Side-chain changes in a nanobody against a bacterial cupin protein

The target is an (S)-ureidoglycine aminohydrolase cupin domain-containing protein from Pseudomonadota, possibly just one domain of it. The site is a patch of beta strands and neighbouring loops, where acidic side chains lie among hydrophobic ones.

Target sequence: MSILTIVDFSAPAKESSEYMPKAEAVLAGDPLQMVHTHFASPCGQLAAGTWEGTCGQWAVNFTESEYCEILEGVSVIRDADGVAKTVRAGDRFLIPAGFKGTWEVVEPCRKVFVSVEFKG

Starting nanobody (VHH, 119 residues): EVQLVESGGGLVQPGGSLRLSCAASGFTISDYAMSWVRQAPGKGLEWIGRIFPFGSTNYNPSLKSLVTISRDNSKNTLYLQMNSLRAEDTATYYCARYSRRDKIVYYIWGQGTTVTVSS

Folding the sequences together gives this model.
Amino acid sequence: MSILTIVDFSAPAKESSEYMPKAEAVLAGDPLQMVHTHFASPCGQLAAGTWEGTCGQWAVNFTESEYCEILEGVSVIRDADGVAKTVRAGDRFLIPAGFKGTWEVVEPCRKVFVSVEFKG
Amino acid sequence: EVQLVESGGGLVQPGGSLRLSCAASGFTISDYAMSWVRQAPGKGLEWIGRIFPFGSTNYNPSLKSLVTISRDNSKNTLYLQMNSLRAEDTATYYCARYSRRDKIVYYIWGQGTTVTVSS
Repeated sequence: MSILTIVDFSAPAKESSEYMPKAEAVLAGDPLQMVHTHFASPCGQLAAGTWEGTCGQWAVNFTESEYCEILEGVSVIRDADGVAKTVRAGDRFLIPAGFKGTWEVVEPCRKVFVSVEFKG
Repeated sequence: EVQLVESGGGLVQPGGSLRLSCAASGFTISDYAMSWVRQAPGKGLEWIGRIFPFGSTNYNPSLKSLVTISRDNSKNTLYLQMNSLRAEDTATYYCARYSRRDKIVYYIWGQGTTVTVSS
């Protein structure tokens, strides 16, 4: 395969989509989100790109495992017991499938993500 | 107090260009997704586009080739550049900060600025 098949996130994304969490999942603020998809596998099990969100807090239930690297801003992730993890620029982490809790954007936040959901 | 004040409207000939401004006070525009909407006489609201805190934009597909949203964060000001204006672009133009909570959607918007495209 050619070097040209390598996906460069500094290039324009193939697809960009705006969305908001379901109204019942929104706990505070106005958490509008934009996803720039740079790669999506044909089978739908792997996706990668960048994400950005405005200030707000919403309930999350991850059915995928997701690698995250925060590029800008500040978010706080909380588990079902309310235990918090603050993440900011330079932080790298993985959220395993099955994680439930909340995501709060405290300062407008941008991240790289790679998500994997096994269908089998 | 949160306020939005649009300006830059007026009379313009078909094929002309115009840049509208929206001065914000009481909040920092780069912390929010900011929108432009318009309302032609006797018509409903038409969404033009939105700019996100990091500069990503999303436009109404029917207007995408004609408009550009930008901002100057040092002036806390949002802009709408419009090109190749037509009579159907005659409308009152509003900037808005969109808010959503539970089942209730509400906006903070300005008074609007009127653009008339006419010979």

Numbering runs sequentially along each chain and follows no antibody scheme. All structures and outcomes here come from computational models of the complex, with nothing measured.

At the start, the binder's CDR2 makes the steady contacts. Its F52, P53 and F54 lie against the target, its S56 hydrogen-bonds to target H36 and E52, and its R50 and N58 engage target E18. Each design makes one change to the best design so far and is compared with it.

The first design, S56N in CDR2, gives a large predicted loss. Besides its hydrogen bonds, the serine rests against target M34, and with asparagine the binder can no longer be placed reliably. The longer amide probably does not fit where a small hydroxyl does.

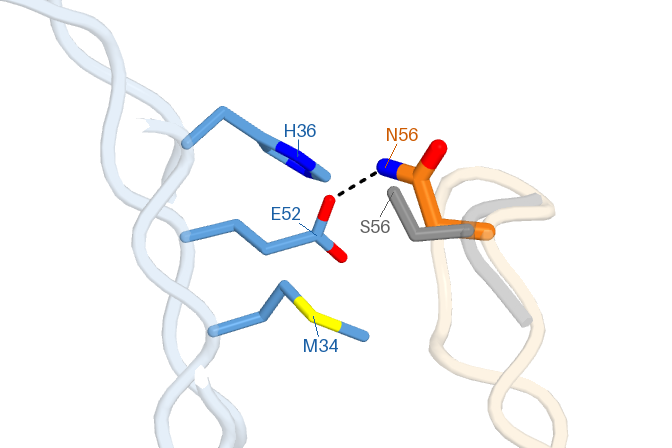
S56N, with the old side chain in gray, the new one in orange, and target M34, H36 and E52 in blue. Here and below, any dashes link polar atoms that lie close in one sampled model; some don't hold up in repeat predictions, and the text doesn't count them.

D102V in CDR3 leaves predicted binding about the same. Neither aspartate nor valine keeps a steady contact with the target, so the aspartate stays.

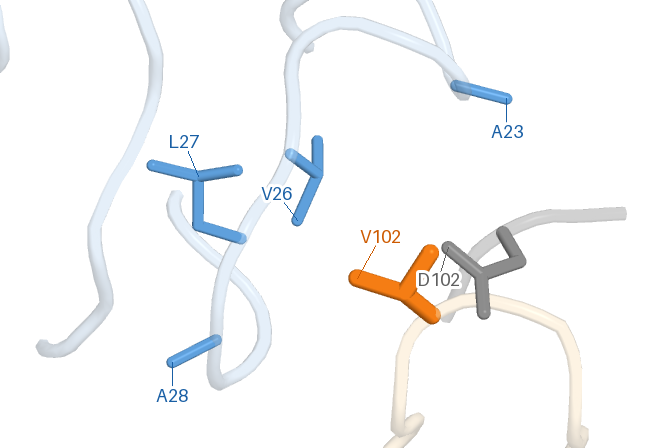
D102V, shown with target A23, V26, L27 and A28.

With P53A in CDR2, the predicted loss is large. Proline sits against target T54 and P108, while the alanine version has no dependable modelled pose. The ring may both supply contact surface and hold the loop in shape.

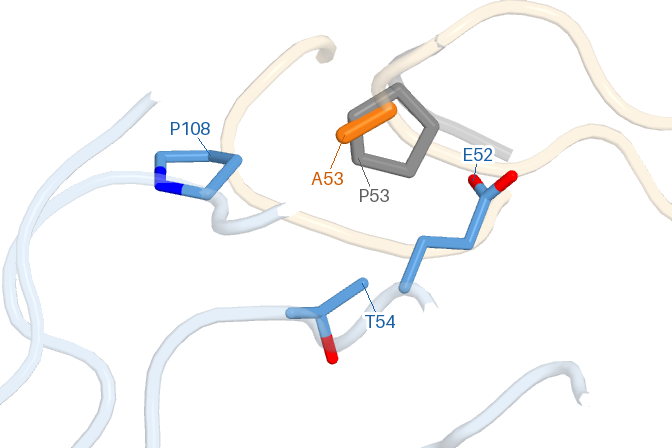
P53A, shown with target E52, T54 and P108.

F52W in CDR2 comes out as a predicted loss. Tryptophan covers the same target residues as phenylalanine: E18, L32, Q33, M34 and E52. Elsewhere, binder D31 gains contact with target P108, and binder Y98 with E18 and L32, but R50 loses its packing on E18 and N58 its hydrogen bond there. The bigger ring seems to shift the interface at a net cost.

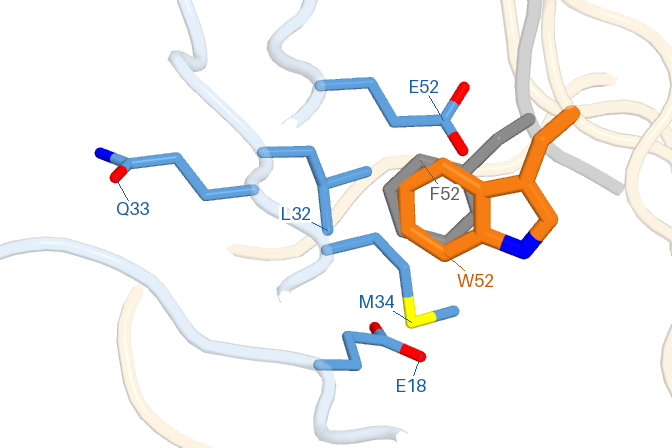
F52W among target E18, L32, Q33, M34 and E52.

At the same position, F52M brings a predicted loss. Methionine keeps target L32, M34 and E52 but gives up E18 and Q33, which suggests that a slim, flexible chain cannot cover this patch as a flat ring does.

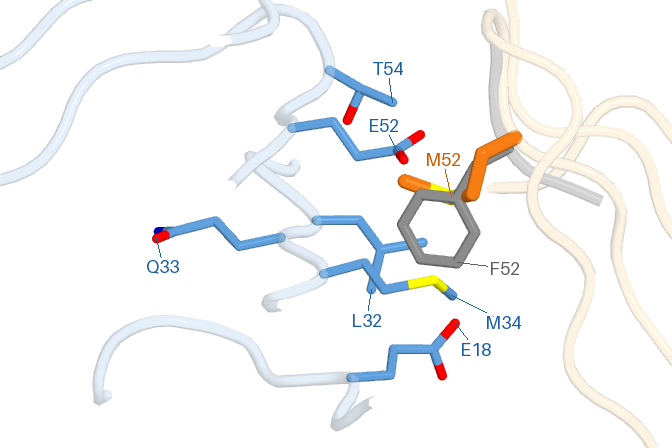
F52M among target E18, L32, Q33, M34, E52 and T54.

D31V in CDR1 yields a predicted gain. The aspartate only grazes target T54 and P108, whereas valine settles against P108. A small hydrophobic group is plausibly a better partner for a proline ring than a carboxylate, which prefers water. This becomes the best design so far.

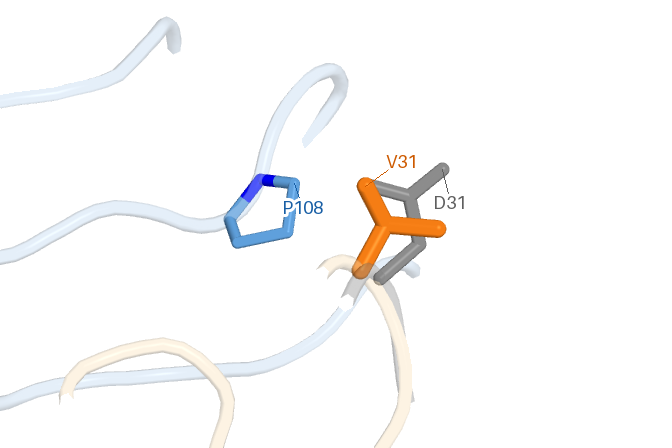
D31V beside target P108.

F54M in CDR2 produces a large predicted loss. Phenylalanine lies against target E52, E72, P108, C109 and R110, and with methionine no trustworthy pose emerges. The broad, rigid ring likely serves as an anchor, since even charged target residues offer carbon atoms to pack against.

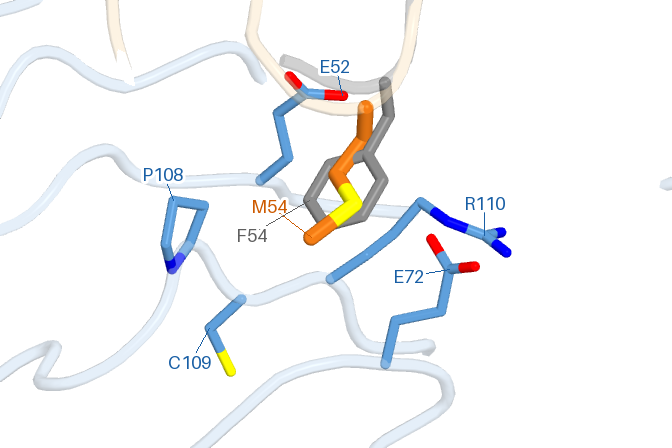
F54M among target E52, E72, P108, C109 and R110.

R101I in CDR3 makes no real difference to the prediction. Neither side chain engages the target consistently, and the change is not kept.

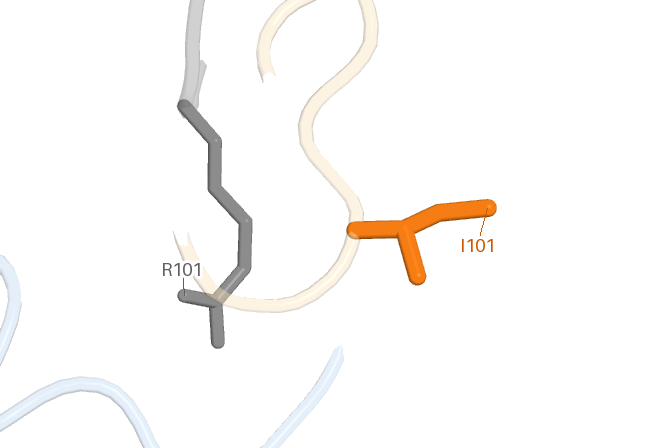
R101I, with the old binder laid onto the new pose and no target residue close enough to draw.

Next door, R100W is neutral in the prediction. Both residues hydrogen-bond to target D30 through the backbone, and tryptophan adds packing against target M20 and V26. The contacts do not explain why that extra surface brings no benefit. Arginine stays.

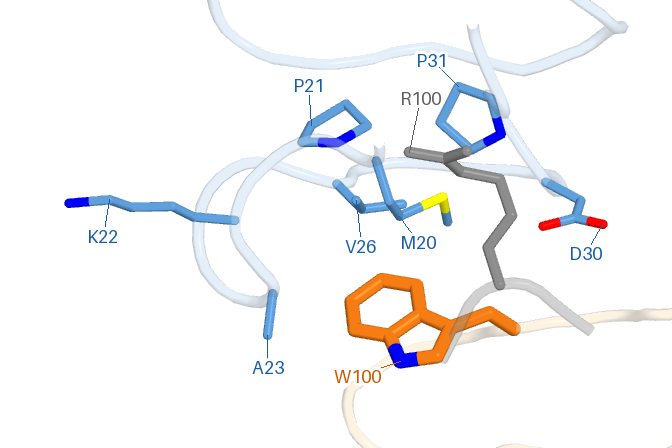
R100W with nearby target residues, including M20, V26 and D30.

Back in CDR2, P53S leads to a predicted loss. Serine keeps target P108 but loses T54, and binder V31 also comes away from P108. Together with the alanine result, this suggests that proline's shape helps position more than its own side chain.

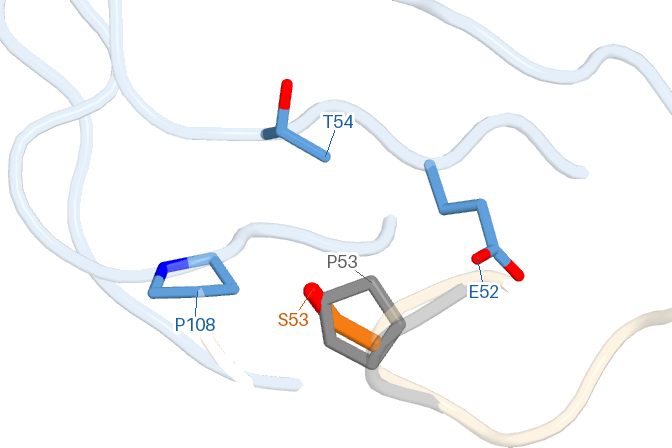
P53S, shown with target E52, T54 and P108.

Y98R in CDR3 is a predicted gain. Tyrosine hardly reaches target D30, while arginine forms a salt bridge with it and packs against both D30 and L32. Its positive tip and long carbon chain appear well matched to an acid next to a leucine. R98 is carried forward with V31.

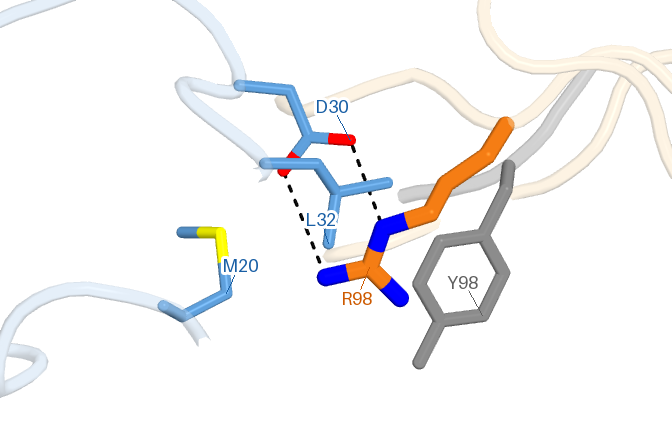
Y98R near target M20, D30 and L32.

A predicted loss follows from A33V in CDR1. Alanine lightly brushes target L32 and T54, and valine presses more fully on L32, so the contacts alone do not account for the result. The branched side chain may crowd a space that suits a methyl group.

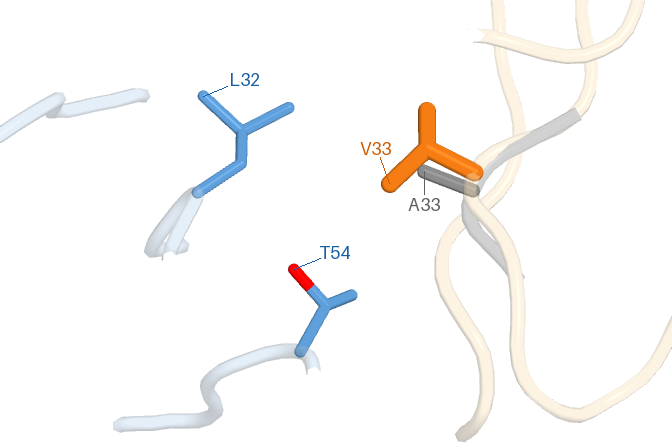
A33V beside target L32 and T54.

V31D, which restores the starting residue in CDR1, gives a predicted loss. Valine's packing on target P108 shrinks to a glancing touch, and binder R50 stops packing against target E18. The preference for valine thus holds with R98 present too.

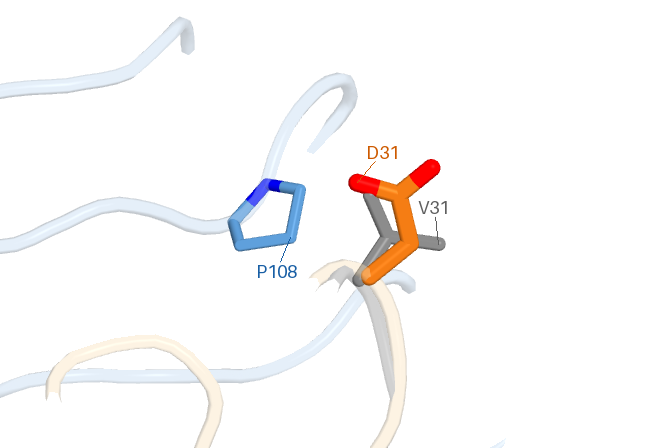
V31D beside target P108.

For I29F in CDR1, the result is a predicted gain. Neither residue has a steady target contact, but binder R100 in CDR3 now packs against target V26. The effect is presumably indirect, perhaps through packing within the nanobody that adjusts how its loops sit. F29 joins V31 and R98 in the best design so far.

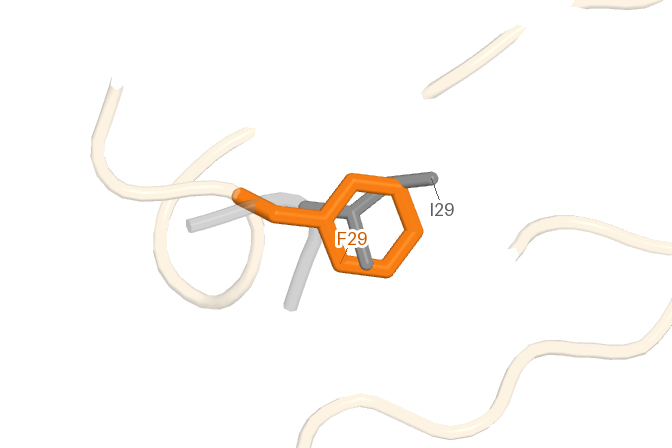
I29F, with no target residue close enough to draw.

S56D in CDR2 causes a large predicted loss. Aspartate touches target H36 and still hydrogen-bonds to it, but it loses the M34 contact and replaces the hydrogen bond to E52 with a negative charge close to that glutamate. Repulsion probably contributes, though neutral asparagine also fares badly, so size likely matters as well.

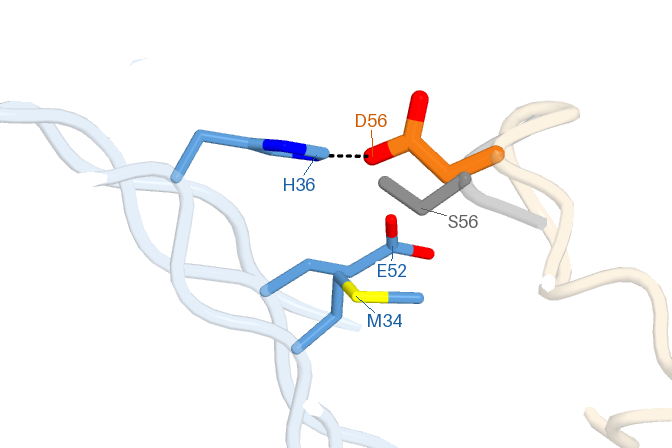
S56D, shown with target M34, H36 and E52.

F52W, this time alongside F29, V31 and R98, registers a predicted loss. Tryptophan retains the phenylalanine's contacts, reaches target T54 and hydrogen-bonds to target E18, and binder N58 gains packing on E18. In exchange, binder R50 loses its packing on E18, F54 its backbone hydrogen bond to E52, and S56 its contact with M34. Once more, the larger ring appears to unsettle its neighbours.

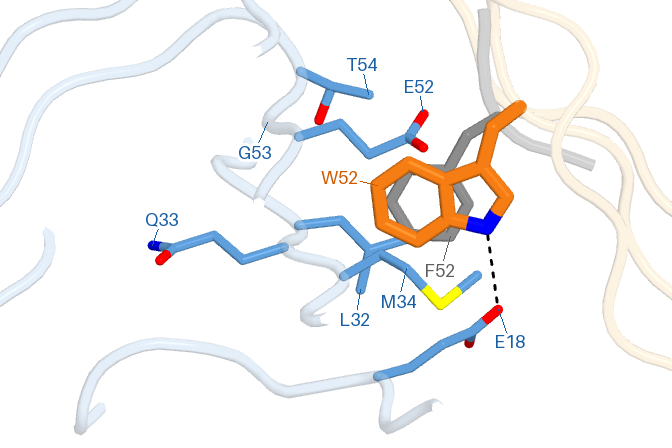
F52W among target E18, L32, Q33, M34, E52, G53 and T54.

R98K in CDR3 results in a predicted loss. Lysine preserves the salt bridge and packing with target D30 but lacks arginine's contact with L32. Charge alone seems insufficient, and arginine's longer reach and flat end may be what let it serve both residues.

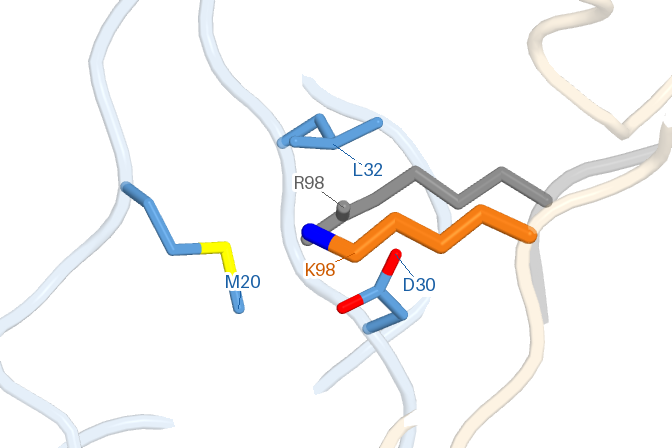
R98K near target M20, D30 and L32.

The best design overall carries I29F, D31V and Y98R. It shows a large predicted gain over the start, and its interface is modelled with confidence.

Final sequence: EVQLVESGGGLVQPGGSLRLSCAASGFTFSVYAMSWVRQAPGKGLEWIGRIFPFGSTNYNPSLKSLVTISRDNSKNTLYLQMNSLRAEDTATYYCARRSRRDKIVYYIWGQGTTVTVSS

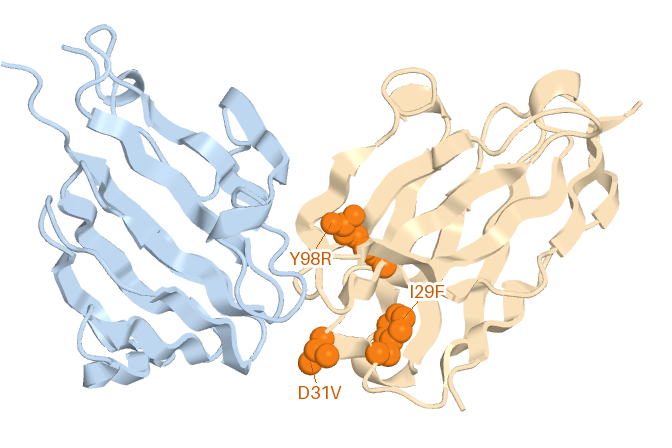
The whole final complex, with the target in pale blue, the binder in pale orange and the side chains that differ from the start as orange spheres.

For this target, the predictions favor a binder built around a closely fitted CDR2. That means phenylalanine at 52 over target L32, Q33 and M34, proline at 53 against T54 and P108, and phenylalanine at 54 against E52, E72 and the stretch from P108 to R110. A small serine at 56 bonds to target H36 and E52. Binder R50 and N58 hold target E18 by a salt bridge and a hydrogen bond, though neither is varied here.

Around that core, the models favor a small hydrophobic valine at 31 for target P108, arginine at 98 for both D30 and L32, alanine over valine at 33, and phenylalanine at 29, apparently as indirect support. Binder R100 lies along target V26, G29 and D30, and binder K103 hydrogen-bonds to the backbone of target A23 and V26. The hydrophobic replacements tried at binder positions 100 to 102 bring no predicted benefit.

The predictions argue against an acid at binder position 31 or 56, a longer side chain at 56, methionine in place of either CDR2 phenylalanine, and giving up the proline at 53. They also argue against extra bulk at 33 or 52, even where it adds contact, and against treating lysine as equivalent to arginine at 98.